Substitutions in a minibinder against a mycobacterial STAS domain protein

The target is a STAS domain-containing protein from Mycobacteriaceae.

Target sequence: MSAFEPPLPAGTQRVFRPDPTSFELREEHHRATLSACELPPTTVLVTIHGEIDATNSMALARYIEKRIGDARKLIVDLQTVEFFAASGFAALSNINVVCARRGVRWRLLAGPHVRRLLTICDPDRELPVAKASAKYSRTRPSDRKLLVGGYH

Starting binder: EEDEDEEEEEEEKFFSYFEILAGLFEFVFNNQKDEELLIRMLRKIIKILLNILRKAKGKIRAKISRKIRKLLRQLREKGYGDEFRDLFEEFEEA

Folding the sequences together gives this model.
């Protein structure tokens, strides 16, 4: 891999959103944009925008599995997903098994659309949905500085 | 009249949930390549569908029962009769 990630300036806040300069990690699948950000030392954040349905749920599962790599923690951010079909739950269930097999701890940031579907498809709450957005206390991207630490 | 309105709302809710879960079944059945995960997920889906069937009433219950029978037939035709035998029996008791 020839990508270079410059160090963050002192006082710079981490951004959970995709870095536009990290195009090698960004994929478009039908009506969804998938992107990933590595948060040293061992965390991967995957962010999904748009719509997840039967046409792209397999791609979502494969993308996430690929981006886990050697990570020990995974965060999957679905908060901005505008539509989430039951096939998306199947994709997340696959990831839950992958994480269990590899010893990766993971969390799902669910917006209202995903939460409603999960009440139907995951009544036993097997997926590790985060309890509240404040649980992931992140510095706001626009507080003081650059939104992104990576270039390529 | 009031009883009819409540029955119609319950029927719409049960059928809506059923349609979502039946769609999930079809997606997993046609797209999951890992046989162990396929069986695990389809068993979970069938258990949820059977719970919906137990709570369904009237014409909606008959409709849901017929559709679950079709899904279970797909499992037999694929050769999964033994892996789902307990759920086939649960369905017949329902």
């Amino acid at each position: 891999m020839s990508a270079f990630e410059p160090p963050l300036p002192a006082g710079t806040q981490r951004v959970f959103r995709p870095d536009p300069t990290s195009f090698e990690l960004r994929e478009e699948h039908h009506r969804a944009t998938l992107s990933a950000c590595e948060l040293p030392p061992t965390t991967v954040l995957v962010t999904i925008h748009g719509e997840i349905d039967a046409t792209n749920s397999m791609a979502l599962a494969r993308y996430i599995e690929k981006r886990i790599g050697d990570a020990r923690k995974l965060i999957v951010d679905l908060q901005t997903v505008e539509f989430f079909a039951a096939s998306g739950f199947a994709a997340l269930s696959n990831i839950n098994v992958v994480c269990a097999r590899r010893g990766v701890r993971w969390r799902l940031l669910a917006g209202p659309h995903v939460r409603r579907l999960l009440t139907i498809c995951d009544p036993d709450r097997e997926l590790p949905v985060a309890k509240a957005s404040a649980k992931y206390s992140r510095t706001r991207p626009s507080d003081r500085k650059l939104l992104v630490g990576g270039y390529h | 009249e009031e009883d009819e309105d409540e029955e119609e709302e319950e029927e719409e809710k049960f059928f809506s949930y059923f349609e979502i879960l039946a769609g999930l079944f079809e997606f997993v059945f046609n797209n999951q390549k890992d046989e162990e995960l396929l069986i695990r997920m389809l068993r979970k889906i069938i258990k949820i569908l059977l719970n919906i069937l137990r709570k369904a009433k009237g014409k909606i219950r008959a409709k849901i029962s017929r559709k679950i029978r079709k899904l279970l037939r797909q499992l037999r035709e694929k050769g999964y009769g033994d892996e789902f035998r307990d759920l086939f029996e649960e369905f017949e008791e329902a």

Every structure and every effect on binding described here is a computed prediction, not a measurement.

We begin with Asp34→Tyr, at a binder loop residue that forms a salt bridge with the target's Arg101. Predicted affinity is much lower, and no reliable complex emerges. Tyrosine has no negative charge to offer the arginine, and the binder's remaining bridge to it, from Glu36, apparently cannot compensate.

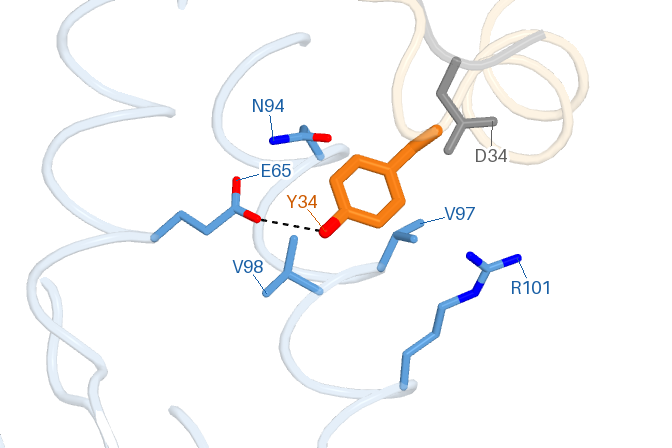
Asp34→Tyr near target Val97, Val98 and Arg101, with the old side chain gray, the new one orange and target residues blue. Here and below, any dashes link polar atoms that lie close in one sampled model; the text follows the consensus of the predictions, so the two can differ.

In Leu21→Phe/Leu24→Gln/Phe27→Arg/Lys44→Leu, the first three positions lie on binder helix 1. Leu21 touches target Ile120 and Cys121; Leu24 touches Ala86, Phe89 and Ala90; and Phe27 covers Ala54, Ser57, Met58, Ser87 and Ala90. Lys44, on helix 2, pairs with target Glu126. The mutant is far less likely to bind, by the model, which cannot place it with confidence. Putting polar groups on a largely nonpolar surface and removing a salt bridge could both contribute.

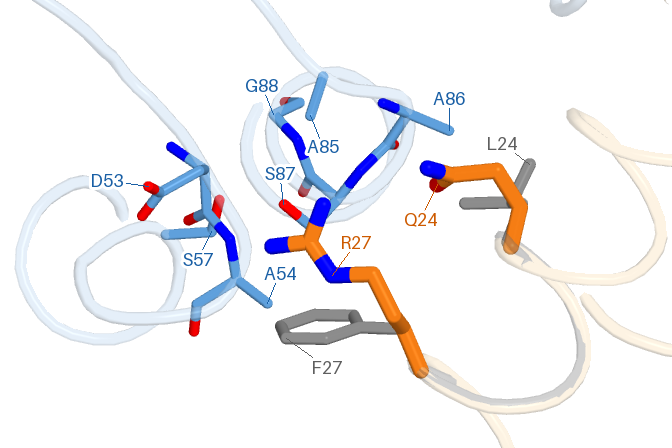
Leu24→Gln and Phe27→Arg, overlaid on the parent's pose near target Ala54, Ser57, Ala86 and Ser87.

Ile20→Met/Leu24→Val/Phe27→Leu/Leu37→Ile alters the same Leu24 and Phe27 contacts, along with those of Ile20 on target Ile120 and Leu37 on target Val97. It underperforms badly in silico and has no dependable pose. All the replacements are hydrophobic, which suggests that size and shape matter too: valine and leucine fill less space than the residues they replace at 24 and 27.

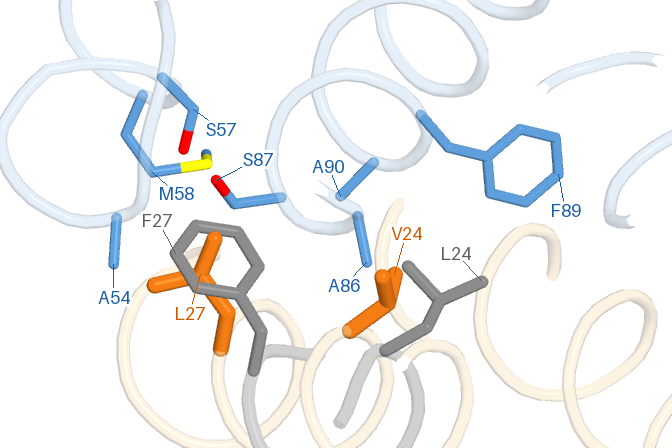
Leu24→Val and Phe27→Leu beside target Met58, Ala86, Phe89 and Ala90.

Met41→Leu changes a helix 2 residue resting on target Ala90 and Ser93. This mutant is predicted to bind better and becomes the parent sequence. Leu41 keeps the Ser93 contact, and binder Leu37 now reaches target Asn94, while both Leu41 and Leu24 lose touch with Ala90. The contacts do not readily explain the gain, though leucine, being less flexible than methionine, may cost less to fix in place.

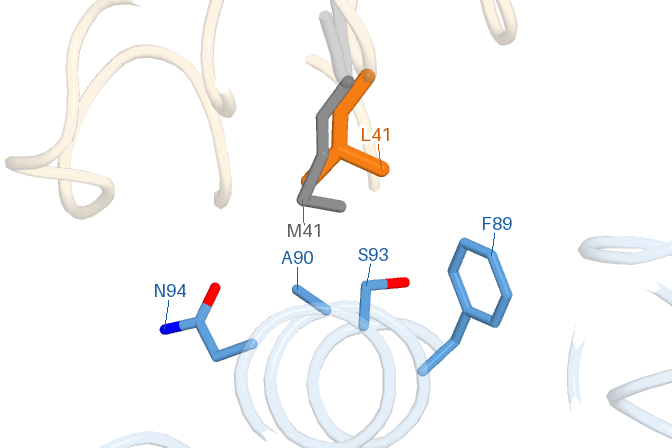
Met41→Leu among target Phe89, Ala90, Ser93 and Asn94.

Lys44→His replaces a binder lysine that now bridges to both Asp122 and Glu126 in a target loop. Predicted affinity falls sharply, leaving the docking uncertain. Histidine is shorter and mostly uncharged at neutral pH, so it probably cannot satisfy these carboxylates.

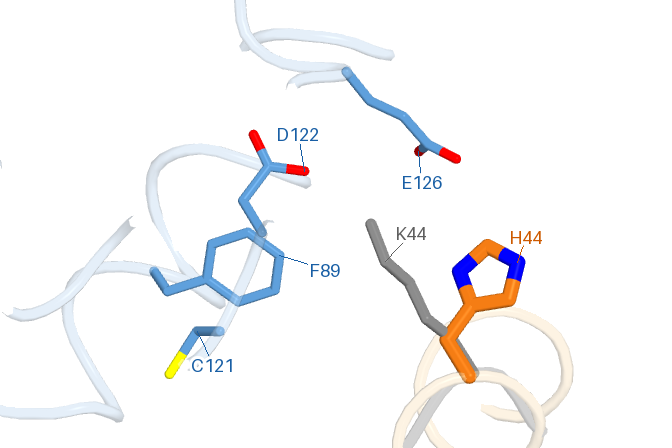
Lys44→His, overlaid on the parent's pose near target Asp122 and Glu126.

With Ile20→Thr, the substitution falls on a helix 1 side chain lying against target Ile120. The mutant is predicted to bind much worse, and no convincing complex forms. Threonine keeps the β-branch but is smaller and carries a hydroxyl, likely a poor partner for an aliphatic neighbor.

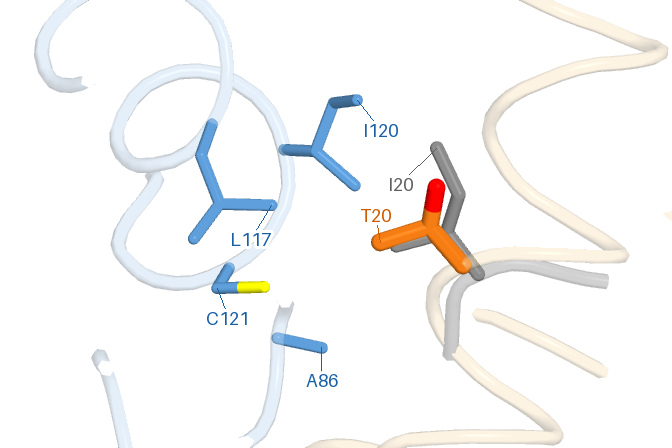
Ile20→Thr beside target Leu117, Ile120 and Cys121.

Leu24→Phe/Arg40→Trp/Ile48→Trp introduces aromatic rings on both helices. In the parent sequence, Leu24 sits against target Ala86, Phe89 and Cys121, Arg40 only grazes Val97, and Ile48 rests on Pro123. By the model, binding becomes far less likely, with no trustworthy pose. The added bulk may hold the surfaces apart, although no single ring can be blamed.

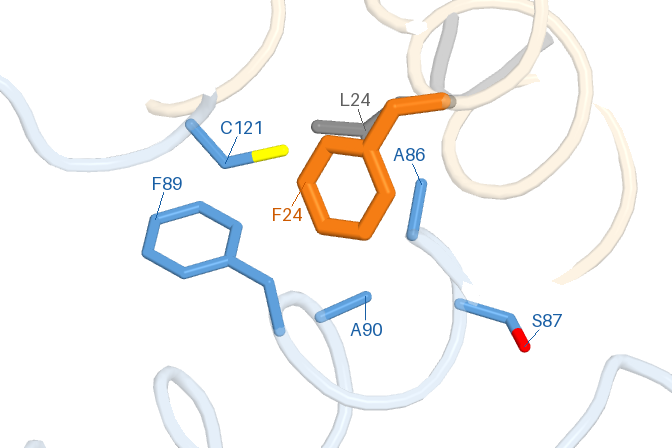
Leu24→Phe, overlaid on the parent's pose near target Ala86, Phe89 and Cys121.

Leu24→Trp/Phe27→Ile/Gln32→His/Leu37→Gln revisits the Leu24 and Phe27 sites. It also replaces loop residue Gln32, which hydrogen-bonds to target Asn94, and Leu37, which touches Asn94 and Val97. This combination falls far short of the parent sequence in silico and finds no clear binding position. Enlarging residue 24 while shrinking residue 27 plausibly spoils the fit of helix 1.

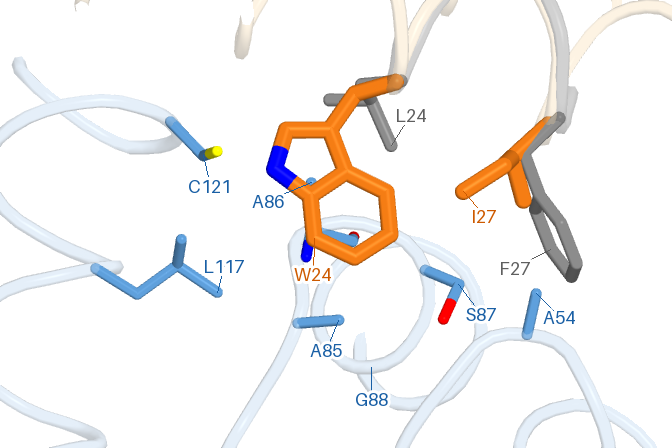
Leu24→Trp and Phe27→Ile, overlaid on the parent's pose near target Ala54, Ala86, Ser87 and Cys121.

In Tyr17→Phe/Phe27→Tyr/Leu37→Glu/Lys44→Pro, binder Tyr17 starts out against target Ile120, Phe27 on the patch around Met58, Leu37 on Asn94 and Val97, and Lys44 paired with the acidic loop. Predicted affinity is far lower, and the model settles on no complex. Proline is an obvious suspect, since it removes the charge and tends to break helices, but its effect is not isolated.

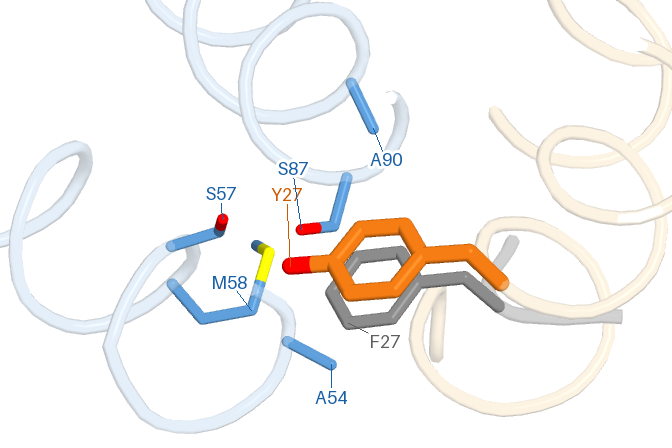
Phe27→Tyr, overlaid on the parent's pose near target Ala54, Met58, Ser87 and Ala90.

Phe27→Tyr/Lys44→Met/Ile48→Tyr involves those same Phe27 and Lys44 contacts, plus that of Ile48 with target Pro123. The mutant is predicted to bind far worse, without a credible pose. Methionine approximates lysine's length but lacks its charge, so the salt bridges cannot form; either tyrosine may add crowding.

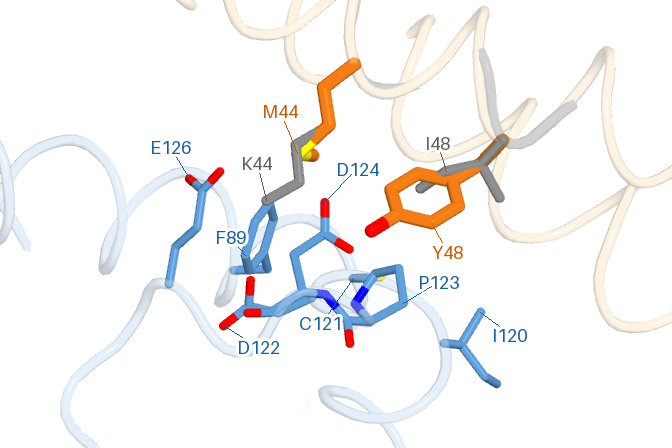
Ile48→Tyr and Lys44→Met, overlaid on the parent's pose near target Asp122, Pro123 and Glu126.

Tyr17→Asn/Leu24→Tyr/Leu37→Asp exchanges binder residues that touch, respectively, target Ile120, the surface around Phe89, and Asn94 with Val97. It strongly underperforms in silico, and its placement is unresolved. Tyrosine may be too large at 24, and aspartate at 37 would bring a charge close to the nonpolar Val97.

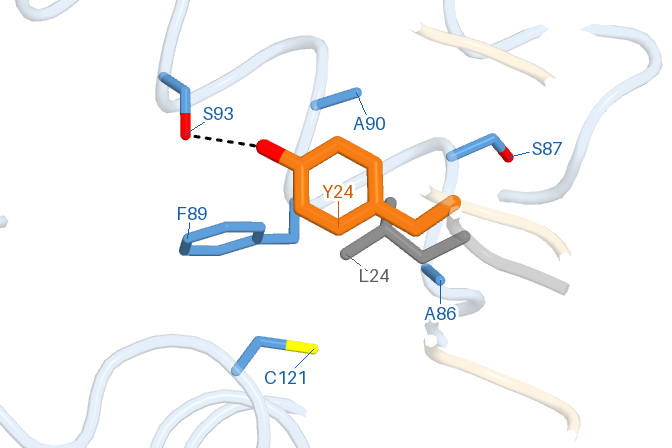
Leu24→Tyr beside target Ala86, Phe89, Ala90 and Cys121.

Leu24→Ile/Phe27→Leu/Leu41→Phe/Lys44→Tyr changes the helix 1 residues facing target Phe89 and Met58, together with Leu41 on target Ser93 and Lys44 on the acidic loop. The model rates it much less likely to bind and gives no firm pose. The missing positive charge could account for this, as could the reshaped hydrophobic face.

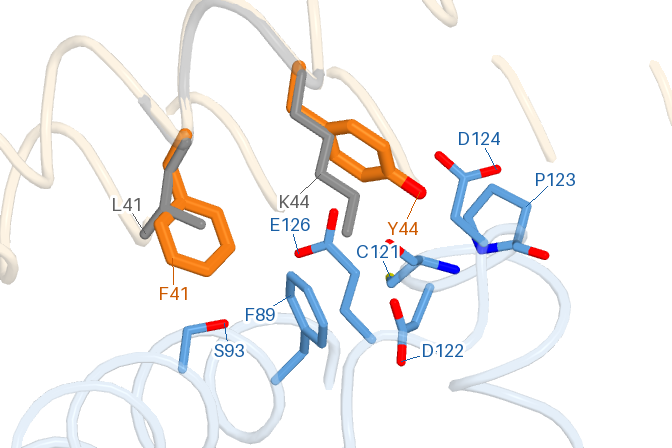
Lys44→Tyr and Leu41→Phe, overlaid on the parent's pose near target Phe89, Ser93, Asp122 and Glu126.

In Val28→Thr/Gln32→Val/Ile48→Leu, the original Val28 just brushes target Ala90, Gln32 hydrogen-bonds to Asn94, and Ile48 touches Pro123. Predicted affinity is much higher, and this becomes the parent sequence. Thr28 remains marginal and Val32 has no steady partner, so the old hydrogen bond appears dispensable. Leu48 reaches target Cys121 as well as Pro123. Elsewhere, binder Phe27 regains Ser57, Leu37 meets Ser93, and Leu41 meets Ala90. Leucine's more distant branch point may let the binder seat more closely, but the credit belongs to the three substitutions together.

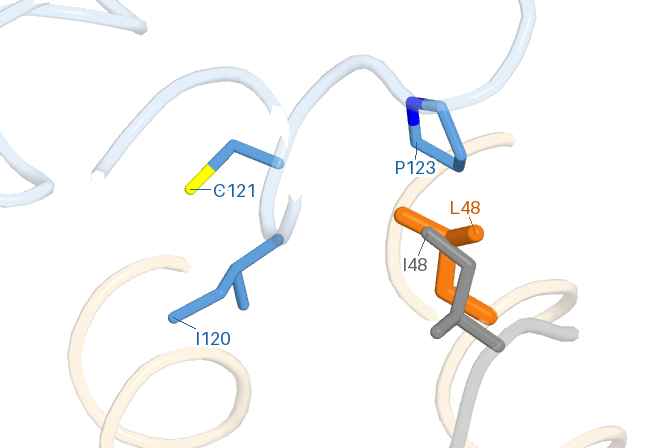
Ile48→Leu beside target Ile120, Cys121 and Pro123.

Leu24→Ala/Thr28→Val/Glu36→Lys/Leu37→Ile affects Leu24 by target Phe89, Thr28 at the fringe of Ala90, Glu36 in its salt bridge with Arg101, and Leu37 on Ser93 and Asn94. The mutant is predicted to bind much worse and cannot be docked reliably. Alanine probably leaves a gap, while lysine would repel the arginine that glutamate attracted.

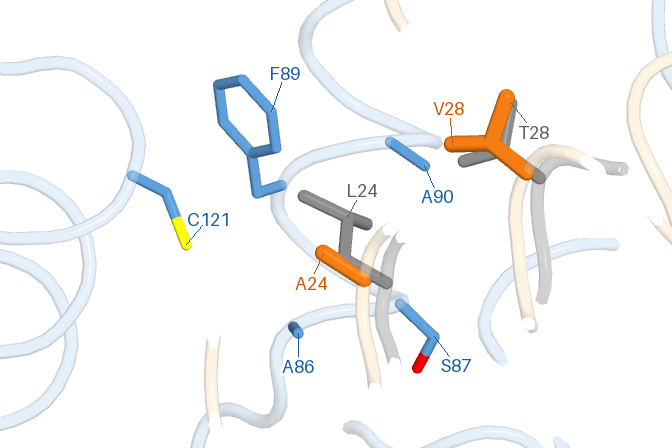
Leu24→Ala and Thr28→Val near target Ala86, Phe89 and Ala90.

Glu1→His/Tyr17→Asp/Leu37→Thr/Asn51→Arg combines two binder positions lacking steady contacts, Glu1 and Asn51, with Tyr17 on target Ile120 and Leu37 on Ser93 and Asn94. It outperforms the parent sequence in silico and is kept. His1 makes no steady contact either, and Asp17 still touches Ile120. Thr37 retains its neighbors and adds a hydrogen bond to Asn94, while Arg51, on helix 2, forms a salt bridge with target Asp124. Binder Val32 also picks up Met58, and Glu36 picks up Val97. The new polar interactions are the likeliest source of the gain, though neither is tested alone.

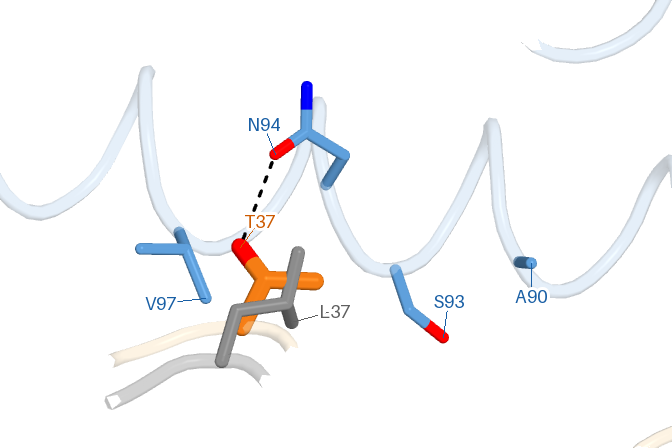
Leu37→Thr among target Ala90, Ser93, Asn94 and Val97.

That mutant is the best of the run, carrying Glu1→His/Tyr17→Asp/Val28→Thr/Gln32→Val/Leu37→Thr/Met41→Leu/Ile48→Leu/Asn51→Arg. It is predicted to bind far better than the starting design, with a confidently modelled interface.

Final binder: HEDEDEEEEEEEKFFSDFEILAGLFEFTFNNVKDEETLIRLLRKIIKLLLRILRKAKGKIRAKISRKIRKLLRQLREKGYGDEFRDLFEEFEEA

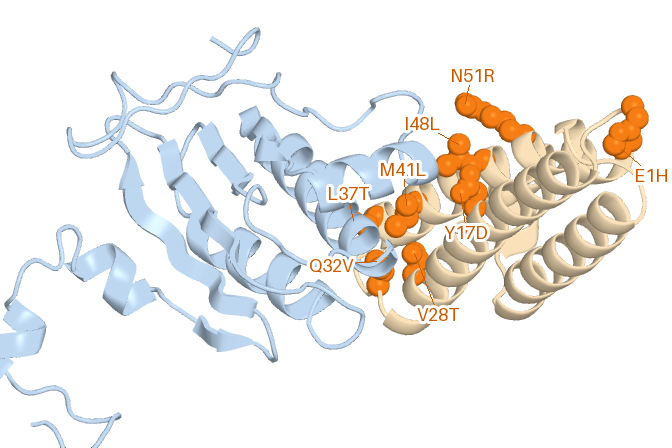
The final complex, with the target pale blue, the binder pale orange and side chains that differ from the start as orange spheres.

For this target, the predictions favor a closely fitted hydrophobic center with complementary charges around it. Binder Ile20 and Leu21 cover target Ile120, Leu24 sits among Ala86, Phe89 and Cys121, and Phe27 spans the patch around Met58. Every mutant altering 24 or 27 is predicted to bind much worse, though always with other substitutions present. On helix 2, leucine is favored at 41, against target Ser93, and features in the best designs at 48, against Cys121 and Pro123.

At the edges, the model favors acidic residues at binder 34 and 36 for target Arg101, and lysine at 44 for Asp122 and Glu126. Arginine at 51 for Asp124 and threonine at 37 for Asn94 look useful, on shared evidence, while 17 need not be aromatic and 32 need not form a hydrogen bond. The clearest things to avoid, each shown by a single substitution, are losing the charge at 34 or 44 and putting a small polar residue at 20. Less certainly, the predictions argue against resizing 24 or 27 and against bulky aromatics at 41 or 48.